# Mutating a minibinder against a DinB-like protein

The target is a DinB-like domain-containing protein from Pirellulaceae, possibly one domain of a longer chain.

Target sequence: MNELLRTIEAYAKGPDRLESAVAGLAREQRHAKPGPGDWSIHEVVVHLADSDSVSIERMKRIAAMEEPKLLDYDETAFIRELKPELQTIEDALLLFRVNRRQWSRVLRTLPESIFDRVGHHSVSGPVSLRQMIPLYIEHLEGHLAFIRQKRERLMCPLETEQ

Its site combines helices, loops and a short stretch of strand, which an 82-residue minibinder meets mainly with its fourth helix and the preceding loop.

Starting binder: PSRRLRAAQGEKLERFALSMGFDRADAERAARQIRDGSRFSEDTRDFLAAATDAHYSSPDSFSADAMLLLKKLMARVAEQRR

Predicted complex (target, then binder):
């Protein structure tokens, strides 16, 4: 129980970590693409909001339904096909924050046995609610590491002014 | 799939595992098992390699689903050390 609650609290702190990671960037810096096929920081934030929305729907199914089916989705297609430039970073950050805040509030109240319930992912097979929470902590942290790398590459603004 | 295709898939999986902080020896073992198939059935190996490839395109454009698949594979590799 104590480890589970610590994990839920780490999950709940994600929005502050994401907001801090992108703080102070100009629009040009957020939309810069390091190379062909690479996501900009803007696109990473939109992806994180997409991923979190999908994950929370999956976790709700696991918590509330009997062995639910969990749909696969194409995260790259969501970014490529759905006009990420129209999805503002402000709204993506707000979605991420509200989703995690509200879902964390619920997670803290669930009996521990609920965390052992399983859903069936169409590609990866069975996954428990207990497994999903640290998965999404790690997913965020992986992207935060790459955001820091992108910021380092972009902190040479003189090249863009010349 | 050909041995050359499986080797390329194994290499991509190895790089993904290393970028996610998994042990190098385990990542190398997983790549060999994808290539050679000695510890997985051919169908399981092909499924895991293809699914990982579909969900991981570069170090900065990966998904939580790709991480889940990688974790399941790497757990099996760790069990095989016993």
């Amino acid at each position: 129980m104590n480890e589970l609650l610590r994990t839920i609290e780490a999950y709940a702190k994600g929005p502050d970590r994401l907001e801090s990671a992108v703080a102070g960037l100009a629009r040009e810096q957020r939309h810069a693409k390091p190379g062909p096929g690479d996501w900009s920081i803007h696109e990473v934030v939109v992806h994180l909001a997409d991923s979190d929305s999908v994950s929370i729907e999956r976790m709700k199914r696991i918590a509330a339904m009997e062995e639910p089916k969990l749909l696969d989705y194409d995260e790259t297609a969501f970014i490529r096909e759905l006009k990420p430039e129209l999805q503002t970073i402000e709204d993506a950050l707000l979605l991420f924050r509200v989703n995690r805040r509200q879902w964390s509030r619920v997670l803290r109240t669930l009996p521990e046995s609920i965390f052992d319930r399983v859903g069936h992912h169409s590609v990866s097979g069975p996954v428990s609610l207990r497994q999903m929470i640290p998965l999404y902590i790690e997913h965020l942290e992986g992207h935060l590491a790459f955001i820091r790398q992108k910021r380092e590459r972009l902190m040479c603004p003189l090249e863009t002014e010349q | 799939p050909s041995r050359r295709l499986r080797a390329a898939q194994g290499e991509k999986l190895e790089r993904f595992a290393l970028s996610m902080g998994f042990d190098r020896a385990d990542a190398e073992r997983a790549a060999r098992q994808i290539r050679d198939g000695s510890r997985f059935s051919e169908d399981t190996r092909d499924f895991l390699a293809a699914a990982t490839d579909a969900h991981y395109s570069s170090p900065d454009s990966f998904s939580a689903d790709a991480m889940l698949l990688l974790k399941k594979l790497m757990a099996r590799v760790a069990e095989q050390r016993r």

All structures and outcomes here are computer predictions, with no binding measured. Each mutant alters the binder and is compared with the incumbent, the best design so far.

## Mutant 1

Binder H55 hydrogen-bonds to target E75, while D65, in helix 4, forms a salt bridge with target R58 and a hydrogen bond with H121. What do H55R and D65S do?

Result: The mutant is a poorer predicted binder and cannot be placed reliably. Serine lacks the charge to pair with R58, which may contribute.

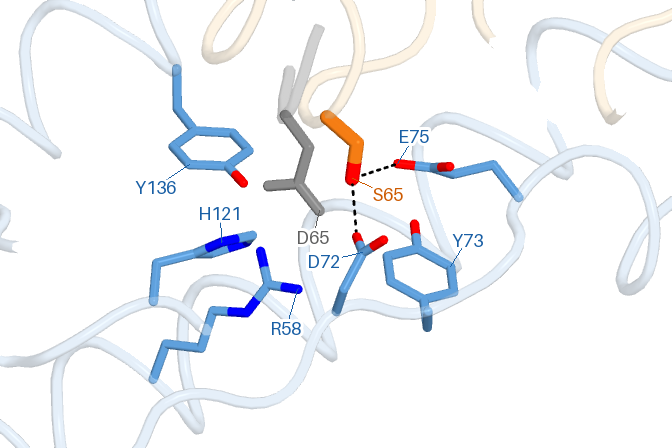
D65S near target R58, D72 and H121, with the old side chain gray, the new one orange and target residues blue. Each close-up shows one of several predicted models, with close polar atoms joined by dashes; the text counts only contacts that most of the models share.

## Mutant 2

F47, in helix 3, touches target V123, and loop residue S63 hydrogen-bonds to target E75. How do F47N and S63K fare?

Result: They make a poorer predicted binder. Both positions still touch their partners, but lysine forms no salt bridge to replace the lost hydrogen bond.

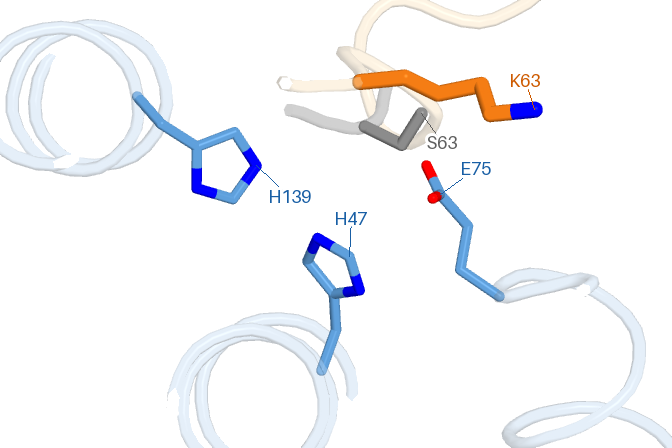
S63K with target H47, E75 and H139.

## Mutant 3

Loop residue F62 lies against target H139, G142, H143 and F146. D65 pairs with target R58, and L69 touches target S124. What follows from F62I, D65N and L69M?

Result: A poorer predicted binder emerges, its position uncertain. Losing either the broad aromatic ring or the negative charge could be responsible.

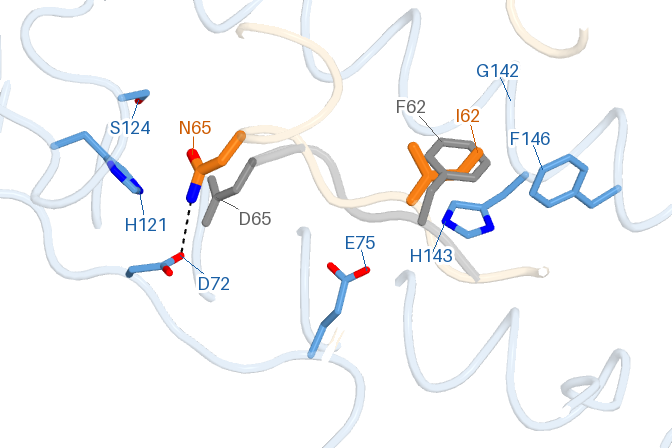
F62I and D65N with target D72, H121, H143 and F146.

## Mutant 4

S63 and D65 engage target E75 and R58 respectively, while M67, in helix 4, rests against target E138 and H139. What about S63V, D65W and M67R?

Result: This is a much poorer predicted binder, with no dependable docking. Tryptophan may crowd a polar spot, though the three effects cannot be separated.

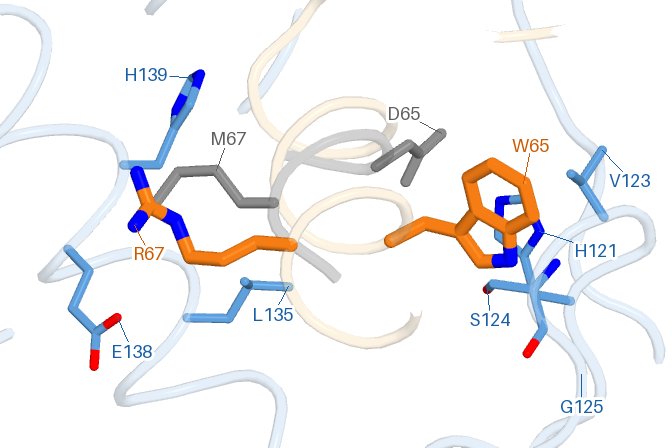
D65W and M67R, laid onto the earlier pose, near target H121, L135 and E138.

## Mutant 5

Loop residue D60 pairs with target K150 but also sits near the like-charged D38. D65 pairs with target R58, and L69 touches target S124. How do D60Y, D65S and L69Y compare?

Result: The model finds no trustworthy arrangement for this much poorer predicted binder. Removing both acidic partners plausibly costs more than easing any repulsion gains.

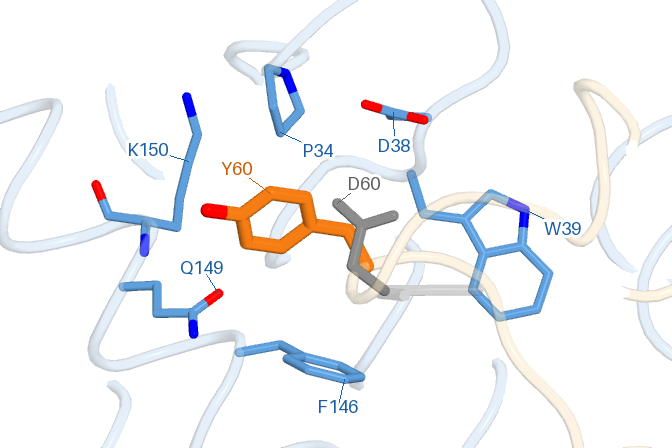
D60Y with target D38, W39, F146 and K150.

## Mutant 6

L48, in helix 3, has no steady target contact. S63 hydrogen-bonds to target E75, and M67 touches target E138 and H139. What do L48I, S63I and M67L bring?

Result: The mutant is a much better predicted binder and becomes the incumbent. I63 nestles against target H47, E75 and T76, L67 meets target L135 and E138, and I48 stays off the interface. The binder shifts, bringing L5 and A8 of helix 1 onto target V123. Better nonpolar packing probably outweighs the lost hydrogen bond.

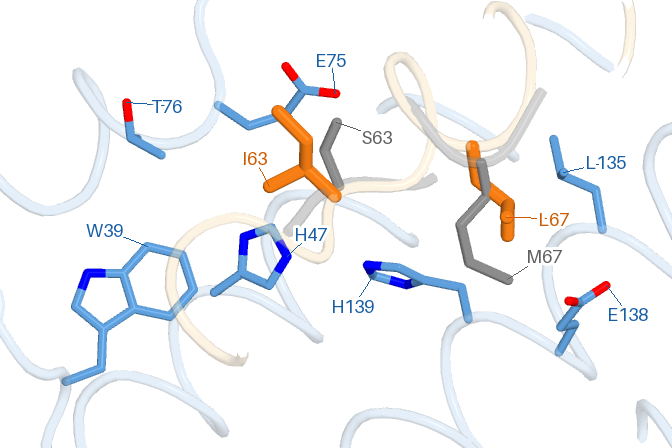
S63I and M67L with target H47, E75, T76, L135 and E138.

## Mutant 7

Loop residue P59 touches target F146, while K72, in helix 4, touches target S124 and hydrogen-bonds to the P126 backbone. What happens with P59A and K72M?

Result: The pair gives a much poorer predicted binder that cannot be positioned with confidence. Alanine may loosen the loop, and methionine's side chain cannot donate that hydrogen bond.

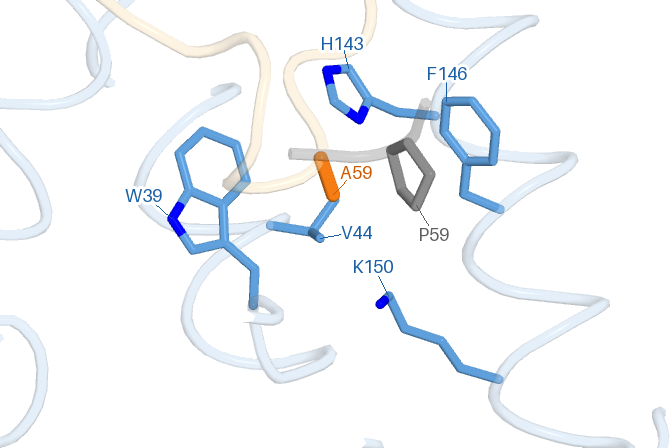
P59A, laid onto the earlier pose, with target W39, V44 and F146.

## Mutant 8

A7, in helix 1, has no steady contact, S57 only grazes target F146, and I63 sits against target H47, E75 and T76. What is the effect of A7R, S57N and I63S?

Result: It is a much poorer predicted binder. R7 and N57 make no lasting contact. S63 regains its hydrogen bond to target E75 but gives up the packing, and binder L5 and A8 lose the target, suggesting that serine is too small.

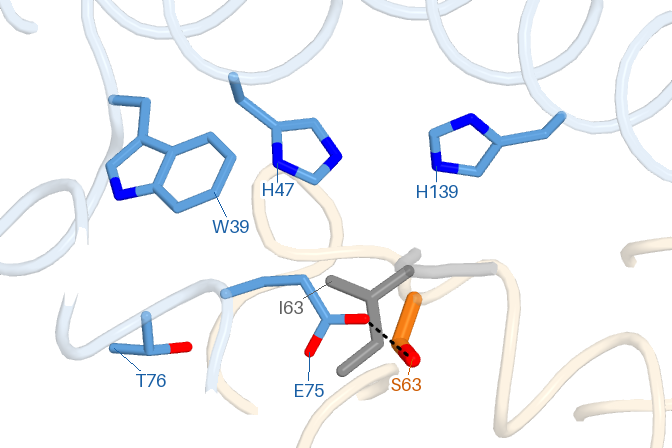
I63S with target H47, E75 and T76.

## Mutant 9

Y56, in helix 3, hydrogen-bonds to target E138, and I63 occupies the H47, E75 and T76 patch. How do Y56S and I63Y perform?

Result: Again the outcome is a much poorer predicted binder. S56 no longer reaches the target. Y63 touches target E75 and hydrogen-bonds to T76, but H47 is lost, as are the binder's L5 and A8 contacts. A large ring may fit this patch badly.

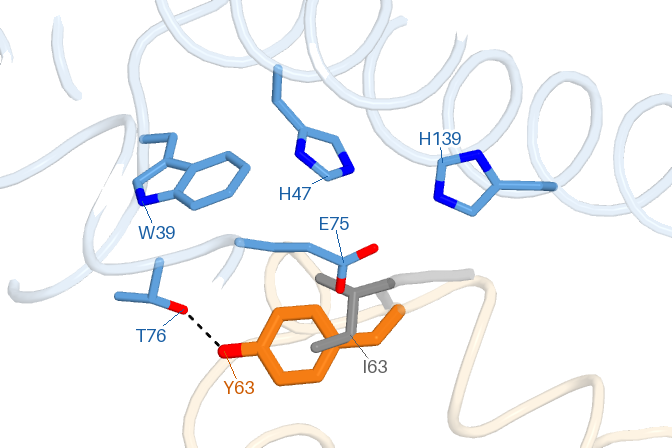
I63Y with target H47, E75 and T76.

## Mutant 10

I48 lies off the interface, and I63 contacts target H47, E75 and T76. What if I48L and I63S restore the starting residues?

Result: The reversal yields a much poorer predicted binder. S63 engages only target E75, the binder shifts, and L5 and A8 let go. Since L67 remains, M67L alone cannot account for the gain in mutant 6.

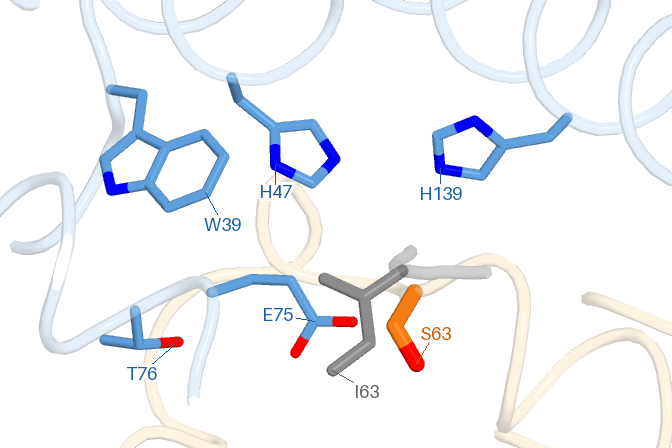
I63S with target W39, H47, E75 and T76.

## Mutant 11

In helix 4, A64 sits against target Y136 and H139, and L67 against target L135 and E138. What comes of A64V and L67E?

Result: They produce a much poorer predicted binder with no reliable placement. Valine may be too bulky, and glutamate could be repelled by target E138.

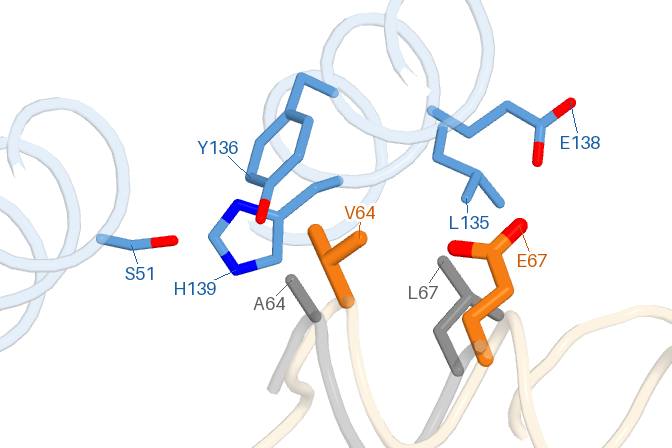
A64V and L67E with target L135, Y136, E138 and H139.

## Mutant 12

In helix 1, L5 and A8 both touch target V123, and L5 also reaches G125. How do L5T and A8I fare?

Result: This mutant is a much poorer predicted binder. Neither new residue holds contact, and as the binder shifts, its Q9 loses target V123 and its K12 loses a salt bridge with target D72. The original long and short side chains probably fit together around V123.

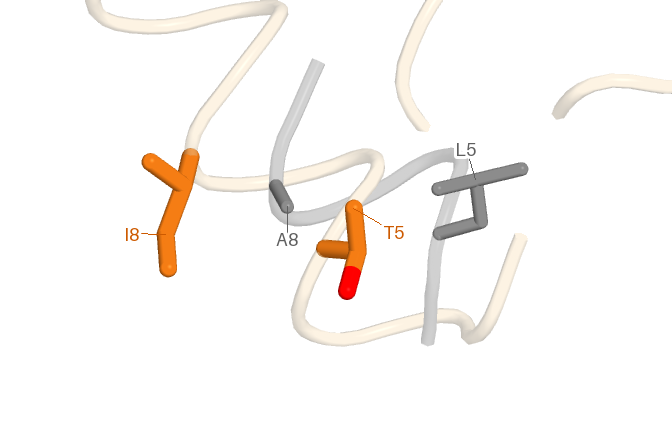
L5T and A8I, with the old binder laid onto the new pose and no target residue close enough to draw.

## Mutant 13

R35, in helix 2, and loop residue F40 have no steady target contacts, whereas I63 meets target H47, E75 and T76. What do R35A, F40W and I63T do?

Result: A much poorer predicted binder results. A35 and W40 stay clear of the target. T63 keeps target H47 and hydrogen-bonds to E75 but misses T76, and binder L5 and A8 detach. Threonine is branched like isoleucine, yet perhaps too short and polar.

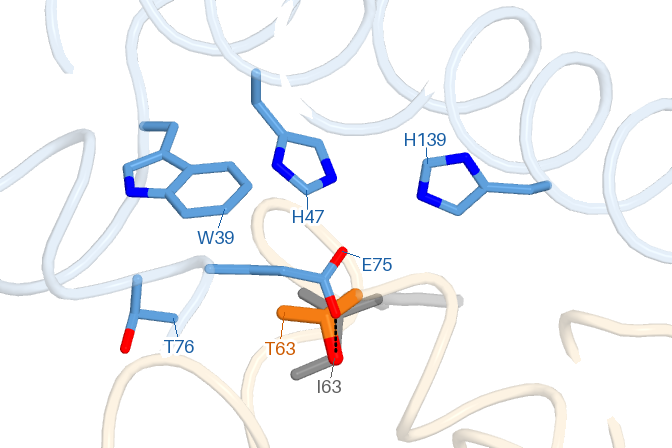
I63T with target H47, E75 and T76.

## Mutant 14

Neither R4, in helix 1, nor D53, in helix 3, steadily touches the target. What follows from R4E and D53E?

Result: The mutant is a better predicted binder and takes over as incumbent. Neither glutamate makes a steady contact, so the interface does not explain the gain.

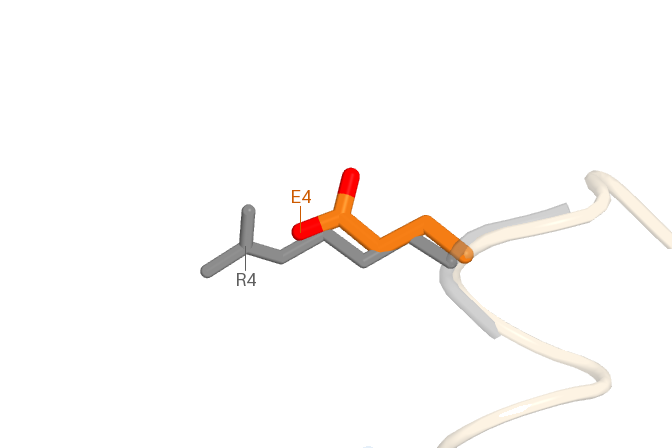
R4E, with no target residue close enough to draw.

## Mutant 15

D65 engages target R58 and H121, despite lying near the acidic D72 and E75. L68, also in helix 4, contacts target H121, S124 and L135. What about D65T and L68Y?

Result: Together they make a much poorer predicted binder. T65 hydrogen-bonds to target D72 and Y68 to target Q131, but both lose H121 and the R58 salt bridge disappears. The new bonds apparently cannot compensate.

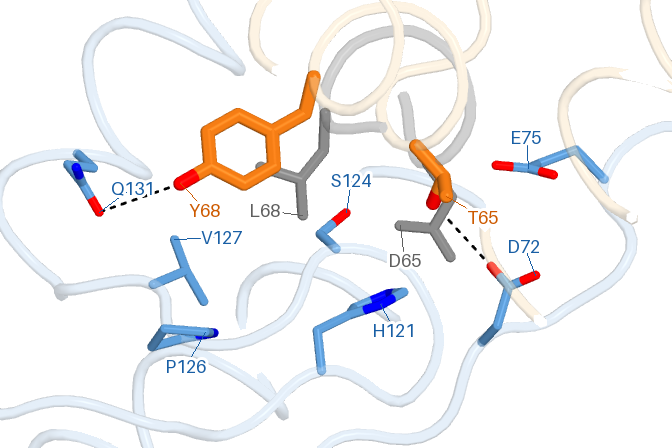
D65T and L68Y with target D72, H121, S124 and Q131.

## Mutant 16

P59 rests against target W39, V44 and F146, and D65 pairs with target R58. How do P59R and D65G compare?

Result: The mutant is a poorer predicted binder. R59 keeps only its F146 packing and approaches target K150 and R153, which probably repel it. G65 retains just a backbone hydrogen bond to target E75.

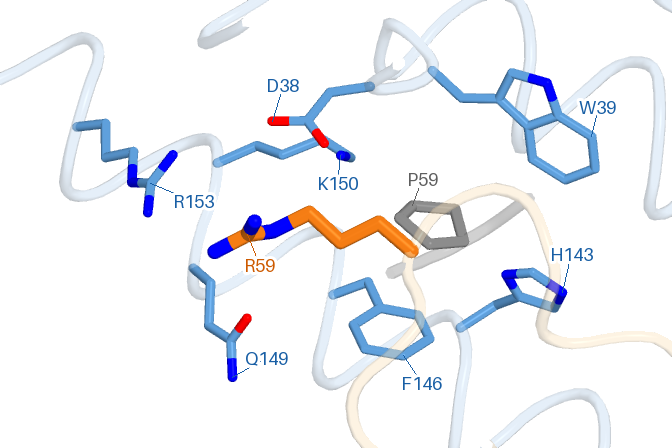
P59R with target W39, F146, K150 and R153.

## The final design

Mutant 14 is the best overall and a much better predicted binder than the start, with a confidently modelled interface. It carries R4E, L48I, D53E, S63I and M67L.

Final binder: PSRELRAAQGEKLERFALSMGFDRADAERAARQIRDGSRFSEDTRDFIAAATEAHYSSPDSFIADALLLLKKLMARVAEQRR

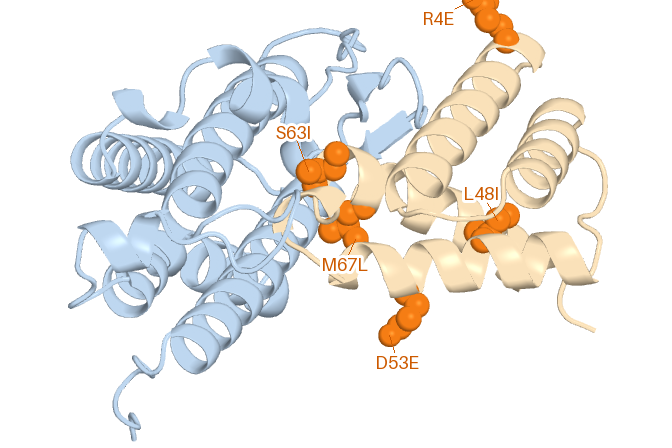
The final complex, with the target pale blue, the binder pale orange and side chains changed from the start as orange spheres.

## What the target wants

Mutations always come in groups here, so each preference is an inference.

The predictions favor a binder loop rich in nonpolar side chains: P59 against target W39, V44 and F146, aromatic F62 against target H139 and H143, and I63 against target H47, E75 and T76. Every mutant that replaces I63, with serine, threonine or tyrosine, fares much worse.

In helix 4, they favor a small A64, leucines at 67 and 68 beside target L135, and an acidic D65 for target R58 and H121. No mutant lacking D65 improves. Binder L5 and A8 add nonpolar contact at target V123, while binder K12, Y56 and K72 supply polar links to target D72, E138 and the P126 backbone, respectively.

The predictions argue against positive charge at binder position 59, negative charge at 67, extra bulk at 8 or 64, and trading snug packing for an isolated hydrogen bond.